The target is an ACT domain-containing protein from unclassified Candidatus Peregrinibacteria.

Target sequence: MATDIYTNELLDKQHSLRYIMILAKNVVGILNRIASLMRRKRYNMEEVSVSFDNNNRAHILLAVDGRLIDVQHLINLFMKLHDVFEAYDATFQNEKLYNAFYVLEKNEKSFKEYPKDTVRIVKVNGSYKGIFMVPLEETTEFLKFLRSRGSDYEHRLLSLI

Starting minibinder sequence: DDNTRIFVTFRFEPGYIKVDILIMTDDSVKIKTFYFDIDPDDDYDLDVDQYSEDDRLRPSVTIRKRN

Predicted starting complex, target first:
Amino acid sequence: MATDIYTNELLDKQHSLRYIMILAKNVVGILNRIASLMRRKRYNMEEVSVSFDNNNRAHILLAVDGRLIDVQHLINLFMKLHDVFEAYDATFQNEKLYNAFYVLEKNEKSFKEYPKDTVRIVKVNGSYKGIFMVPLEETTEFLKFLRSRGSDYEHRLLSLI
Amino acid sequence: DDNTRIFVTFRFEPGYIKVDILIMTDDSVKIKTFYFDIDPDDDYDLDVDQYSEDDRLRPSVTIRKRN
Repeated sequence: MATDIYTNELLDKQHSLRYIMILAKNVVGILNRIASLMRRKRYNMEEVSVSFDNNNRAHILLAVDGRLIDVQHLINLFMKLHDVFEAYDATFQNEKLYNAFYVLEKNEKSFKEYPKDTVRIVKVNGSYKGIFMVPLEETTEFLKFLRSRGSDYEHRLLSLI
Repeated sequence: DDNTRIFVTFRFEPGYIKVDILIMTDDSVKIKTFYFDIDPDDDYDLDVDQYSEDDRLRPSVTIRKRN
């Protein structure tokens, strides 16, 4: 039997993702300027994760499809925006970058069958939600596992920088 | 709490924006999810901030249709 077409497309997309870290001053409208630039270029933002550090800086982590977008050109455009301190391709230098996976299981012991340890397990309505912090470079393999197991999951891009 | 971190994540889908607010402390994780319906023909402004209220760190997330 041929491999599930949907799963193959999901894994190909994940493999094609590039991650841009933008360090910017925390001012009103900074995210809008980034979003407006993406709209003018007709570039899709796959996911955006925003957090803040102790120096009043916004950490904006942007996931894009590297098959469709010239990442270095886009980074150069971001560097021209007012209040942007730094923008770089974080795809291959991502030590503090993760996907947080939330996986639902009926049995708490099922999480022991996973190739990574949960960082937290929370009881939800008679089921259990396991939270995994998966490094960006390990995300494709973890997705393969989840798909092969048929796990009920969601995930979110995070920066712990 | 000095160890509180707030993360706001946006996922963009054809008819909506999915927003997750994750608040992490040393001993807890709180997740709130919002869905904001959008018209693909319209533009939207996004704004994210954090502020201190009653000695607790709070998120501020705004999505507005751009006129």

Every structure and binding outcome here is a computational prediction, and none has been measured.

## Step 1: T9F/V48I

Binder T9 rests against target E47 and R156, and binder V48 against target V50 and F52. Does T9F/V48I make the binder stick better?

No, predicted binding is far worse, so the starting design remains the current lead. The variant has no reliable placement on the target. Both substitutions add bulk, so crowding is plausible, but neither can be singled out.

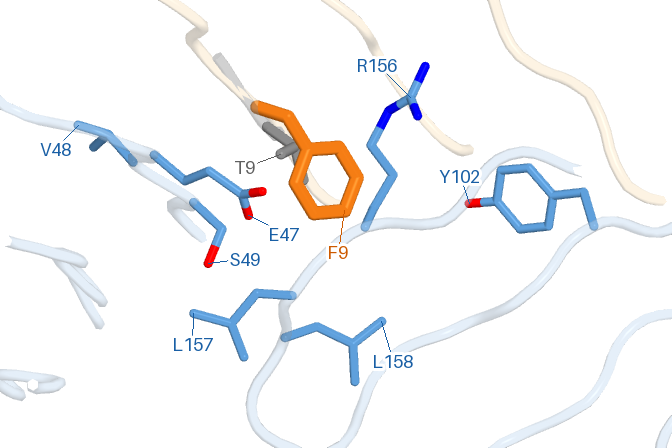
T9F near target E47, S49 and R156, with the old side chain gray, the new one orange and target residues blue. Dashes in these pictures mark polar contacts in a single prediction; the description keeps to bonds found in a majority of the models.

## Step 2: D49V

Binder D49, on the fourth strand, hydrogen-bonds to target N26. Is it correct to say that D49V outperforms the current lead?

It is: predicted binding improves, and D49V is carried forward. The valine lies against target V27 and V28, while binder L46 and Q50 gain backbone hydrogen bonds to target N32 and N26, respectively. This hydrophobic stretch of loop probably suits a nonpolar neighbour better than a carboxylate, which is costly to strip of water.

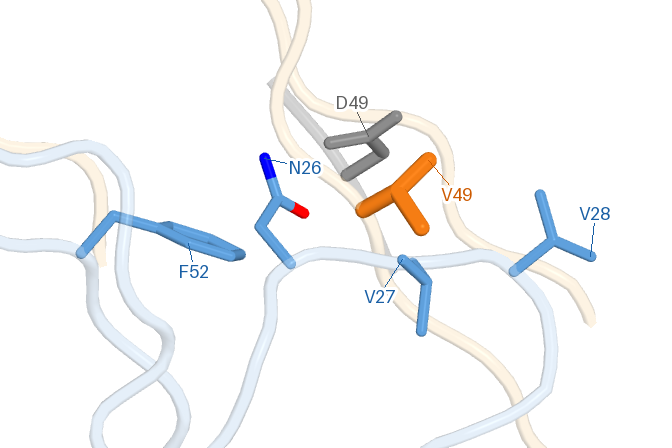
D49V beside target N26, V27 and V28.

## Step 3: L46Q

Binder L46 touches target L31, and its backbone hydrogen-bonds to target N32. Relative to the current lead, is L46Q a tighter or a looser binder?

Far looser, by prediction, and it is dropped. No dependable complex emerges to inspect. The likely trouble is a polar amide where target L31 favors a hydrocarbon partner.

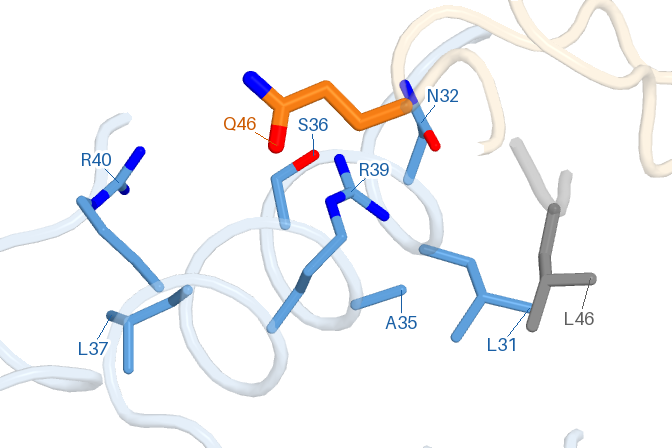
L46Q laid onto the earlier design's pose, near target L31, N32 and A35.

## Step 4: R5V/F7I/F10A/D45W

Binder R5 hydrogen-bonds to the target backbone at F52 and I161. Binder F7 covers target S51, L158 and L160, binder F10 meets target L31 and V48, and binder D45 touches target N32. Does R5V/F7I/F10A/D45W strengthen binding?

No, modelled binding is much weaker, and the current lead stays. The binder shifts, and its W45 meets target R39. Binder V5 has no steady partner, I7 misses target L160, and binder A10 keeps only its backbone bond. Losing two aromatic rings probably hurts, though their effects cannot be separated from the rest.

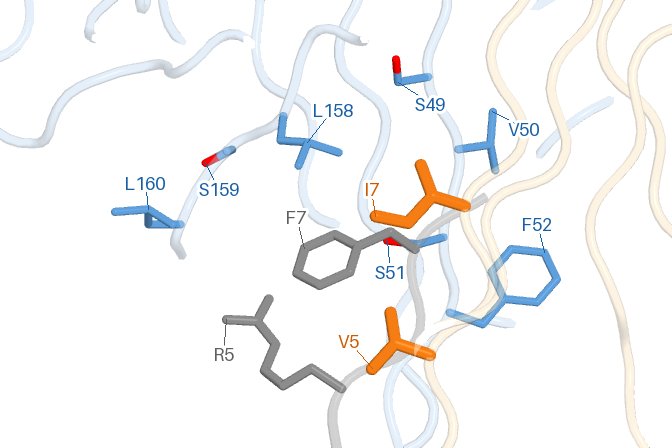
F7I and R5V near target S51, F52, L158 and L160.

## Step 5: I6V/F12Y/D27L/D45E

Binder I6 grazes target V50 through F52, and binder F12 sits against target M45 and V48. The backbone of binder D27 bonds to target R120, while binder D45 touches target N32. Would you say I6V/F12Y/D27L/D45E outperforms the current lead?

It underperforms in the prediction and is set aside. Binder V6, L27 and E45 keep their predecessors' contacts, but Y12 only brushes target M45. The added hydroxyl may suit this nonpolar patch poorly, although that substitution is not tested alone.

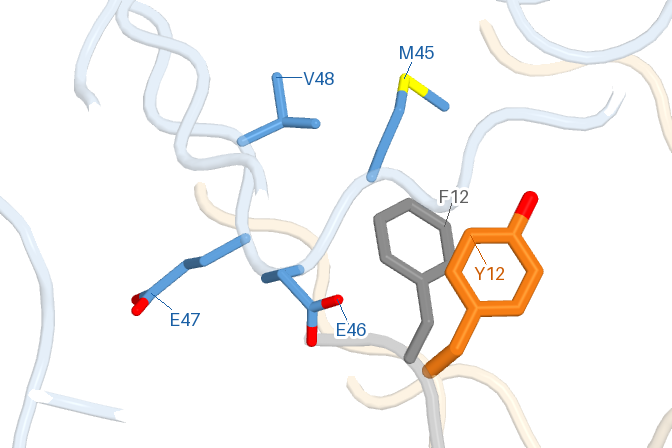
F12Y beside target M45 and V48.

## Step 6: L46R

Return to binder L46, with its side chain on target L31 and its backbone bonded to target N32. Is L46R tighter or looser than the current lead?

It is predicted to be far looser and is discarded, with no trustworthy bound arrangement. Arginine and glutamine both fare badly here, suggesting that this target helix needs a nonpolar partner.

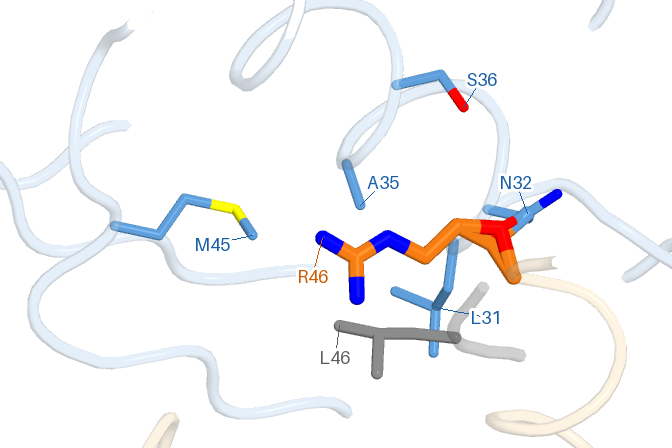
L46R near target L31, N32 and A35.

## Step 7: V8I/F10Q

Binder V8 and F10 pair backbone to backbone with target V50 and V48, respectively, and the phenylalanine ring contacts target L31 and V48. Does V8I/F10Q help the binder stick?

No, computed binding falls sharply, and the current lead holds. The variant finds no convincing position. Glutamine may forfeit hydrophobic burial, or isoleucine may crowd the paired strands, or both.

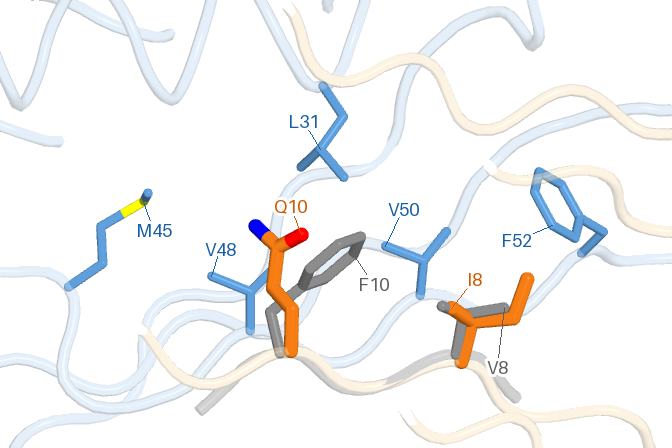
F10Q and V8I near target L31, V48 and V50.

## Step 8: R11L/L46I

Binder R11 forms a salt bridge with target E47 and hydrogen-bonds to target H155, but lies near the positive target R156. Binder L46 leans on target L31. Is it fair to say that R11L/L46I beats the current lead?

No, predicted performance is on par, so the pair is not adopted. Binder L11 rests on target E47 and R156, and binder I46 reaches target A35 as well as L31. Relief from repulsion and the new packing may offset the lost polar bonds.

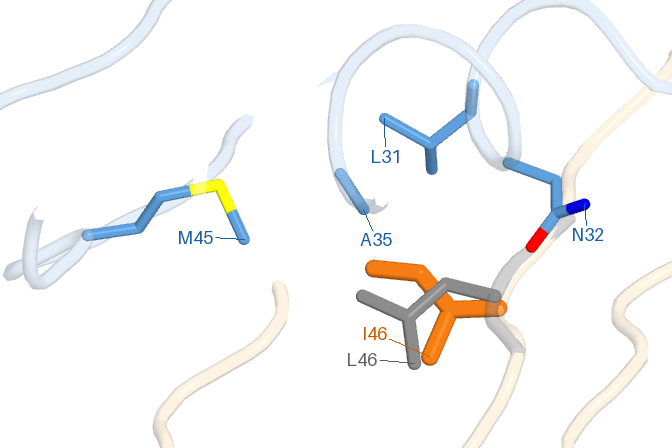
L46I beside target L31, N32 and A35.

## Step 9: V8F

Binder V8 holds target V50 through backbone hydrogen bonding. Does V8F give a tighter or a looser binder?

A much looser one, the prediction says, so valine stays. The ring adds contacts with target V50 and F52, but binder R5 loses its bond to target F52, and binder D43 its salt bridge to target R39. Perhaps accommodating the ring strains the surrounding interface. Extra contact at one position need not help the whole.

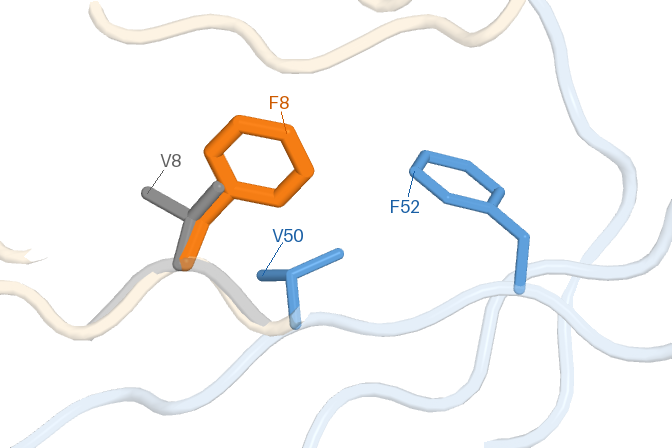
V8F beside target V50 and F52.

## Step 10: Q50W

Binder Q50 touches target F52, hydrogen-bonds to target N56, and bonds through its backbone to target N26. Does Q50W improve the grip?

No, expected binding is far worse, and glutamine is kept. Tryptophan spreads over target N26, S51 and F52, but the bond to target N56 goes. Binder R5 loses its bonds to the target backbone, and binder V48 loses target F52. As with V8F, a large ring near target F52 seems to displace useful neighbours.

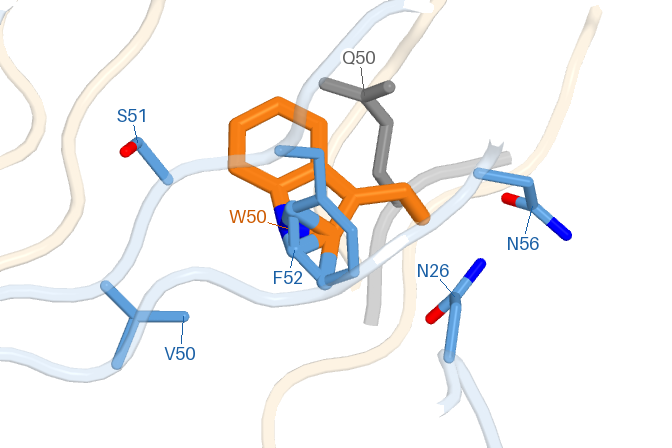
Q50W near target N26, S51, F52 and N56.

## Step 11: D20W

Binder D20, on the second strand, forms a salt bridge with target R156. Can we say that D20W outperforms the current lead?

We cannot: the two are about level in predicted binding, and aspartate stays. Tryptophan contacts target A100, Y102, R156 and L158 and hydrogen-bonds to that tyrosine. There appears to be room for a ring here, with its packing roughly repaying the lost salt bridge.

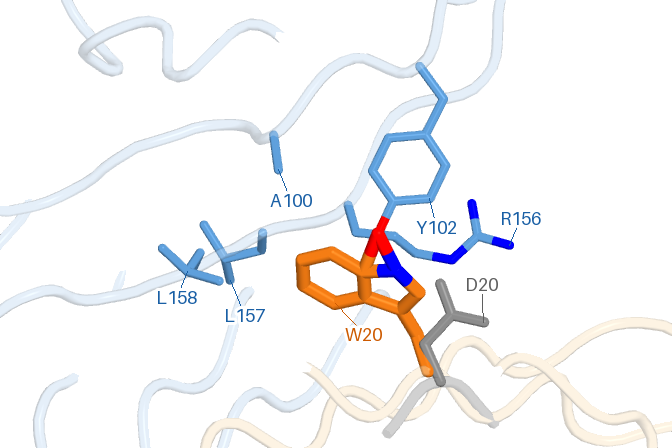
D20W among target A100, Y102, R156 and L158.

## Step 12: L46I/V48A

Binder L46 meets target L31, and binder V48 meets target V50 and F52. Relative to the current lead, is L46I/V48A tighter or looser?

Tighter, as modelled, and both substitutions are carried forward. Binder I46 adds target A35, binder A48 touches only target V50, and binder D47 gains a hydrogen bond to the backbone of target L31. The smaller alanine may let the strand settle. L46I gave no net gain alongside R11L, which hints that V48A matters, but neither is tested alone.

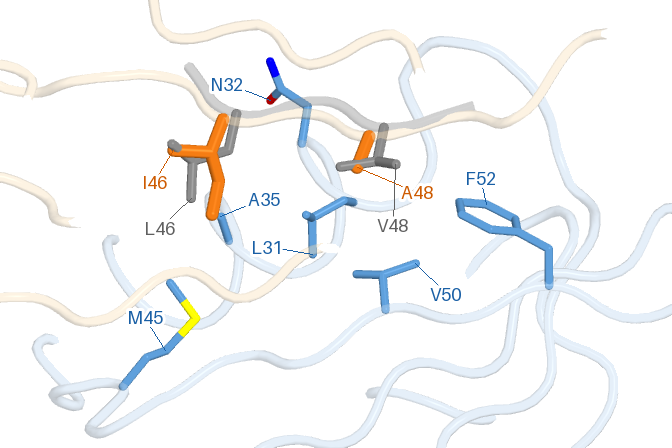
L46I and V48A near target L31, A35, V50 and F52.

## Step 13: R5K/F7W/R11L/P14D

Binder R5 now hydrogen-bonds to target S51, F52 and I161, and binder F7 covers target S51, L158 and L160. Binder R11 engages target E47 and H155 close to R156, while binder P14 has no steady partner. Does R5K/F7W/R11L/P14D make the binder stick better?

Yes, predicted binding improves, and this variant becomes the current lead. Binder W7 keeps the ring contacts and adds a hydrogen bond to the backbone of target S159. Binder L11 lies against target E47 and R156, binder K5 only skims target I161, and binder D14 makes no lasting contact. The indole's bond and reduced repulsion are plausible contributors, but the gain belongs to the set.

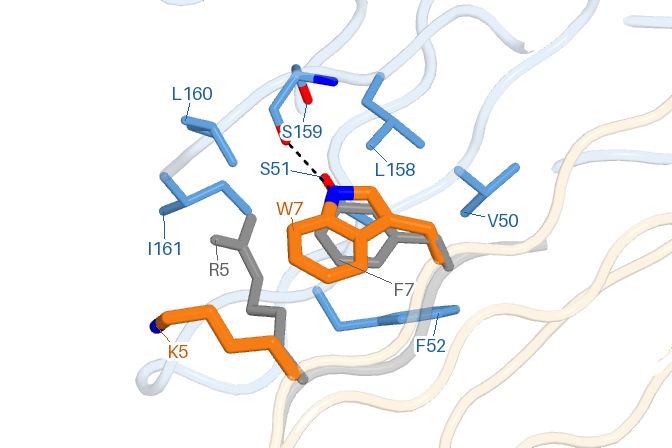
F7W and R5K near target S51 and L158 through I161.

## Step 14: G15K/D26P

In the binder's loops, G15 has no stable target contact, and D26 bonds through its backbone to target R120. Is it correct that G15K/D26P outperforms the current lead?

No, computed binding is about the same, and neither is kept. Binder K15 finds no steady partner, and binder P26 preserves the backbone bond. These side chains probably contribute little to the interface.

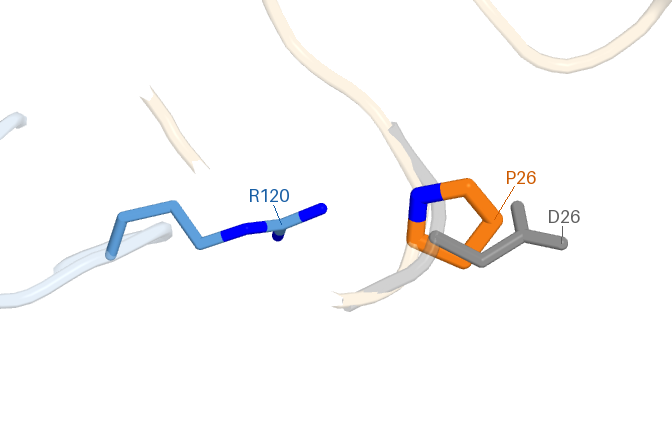
D26P beside target R120.

## Step 15: I6K/L11Y/M24T/V49F

Binder I6 lightly brushes target V50 through F52, and binder L11 contacts target E47 and R156. Binder M24 reaches target R120 and M133, while binder V49 sits on target V27 and V28. Is I6K/L11Y/M24T/V49F tighter or looser?

Far looser in the prediction, so the current lead stands. Binder K6 remains marginal, and binder Y11 trades target R156 for a bond to target H155. Binder T24 loses steady contact, binder F49 loses target V27, and binder F10 and F12 no longer pack against target V48. Scattered losses of hydrophobic packing may explain the drop.

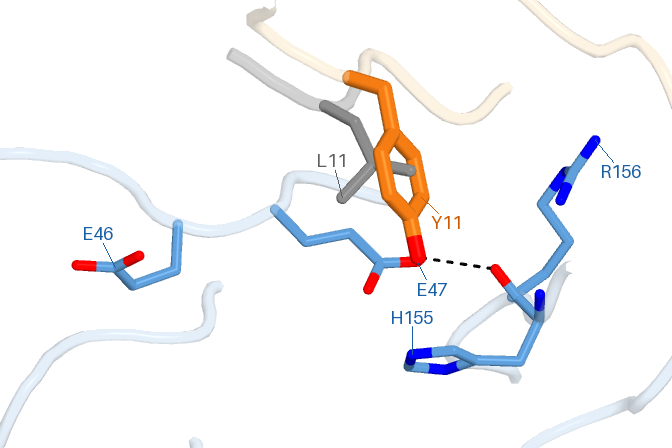
L11Y near target E47, H155 and R156.

## Step 16: M24K/D26W/D43M/D47V

Binder M24 contacts target R120 and M133, and the backbone of binder D26 bonds to that arginine. Binder D43 touches target R39, and binder D47 hydrogen-bonds to the target backbone at G29 and L31. Does M24K/D26W/D43M/D47V improve binding?

No, predicted binding is much worse, and the set is rejected. With no credible complex to examine, we can only infer why. Lysine could repel target R120, and valine's side chain cannot accept hydrogen bonds at the start of the target helix.

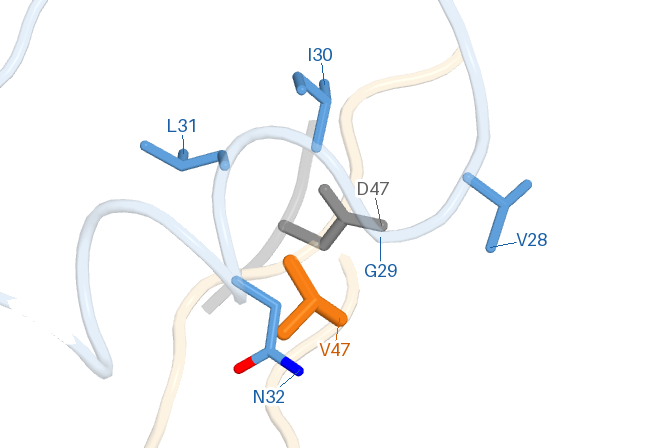
D47V laid onto the earlier design's pose, near target G29, I30 and L31.

## What the target wants

The best design comes from step 13. It carries R5K/F7W/R11L/P14D/L46I/V48A/D49V and is predicted to bind far better than the start, with a confidently modelled interface.

Final sequence: DDNTKIWVTFLFEDGYIKVDILIMTDDSVKIKTFYFDIDPDDDYDIDAVQYSEDDRLRPSVTIRKRN

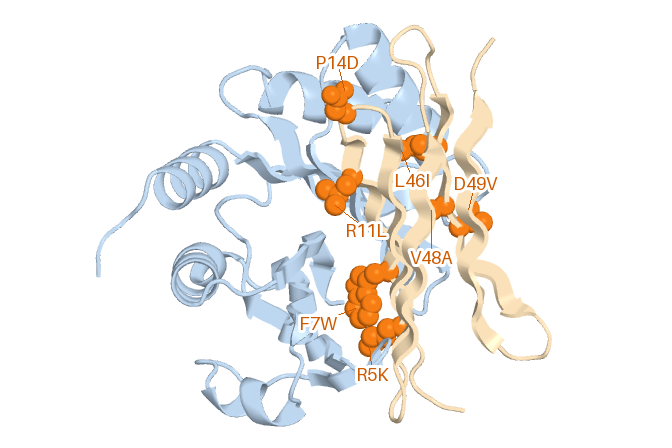
The final complex, with the target pale blue, the binder pale orange and side chains that differ from the start as orange spheres.

The predictions favor a first strand that pairs with target V48 and V50 through binder positions 10 and 8. Along it, they favor aromatics at 7, 10 and 12: tryptophan against the target's C-terminal stretch, and phenylalanines on the patch formed by target L31, M45 and V48. Position 8 does best with compact valine, and leucine at 11 can stand in for a salt bridge.

On the binder's fourth strand, they favor a branched hydrophobic residue at 46, a small one at 48 (alanine, alongside I46), valine at 49 and glutamine at 50. The best design also keeps binder D47 bonded to the target backbone, acidic residues near target R39, and binder M24 against target M133, though none is tested alone. Binder positions 15, 20 and 26 appear more tolerant.

Above all, the predictions argue against polar or charged side chains at binder position 46, and against large rings at 8 or 50, where new contacts around target F52 come with the loss of existing ones.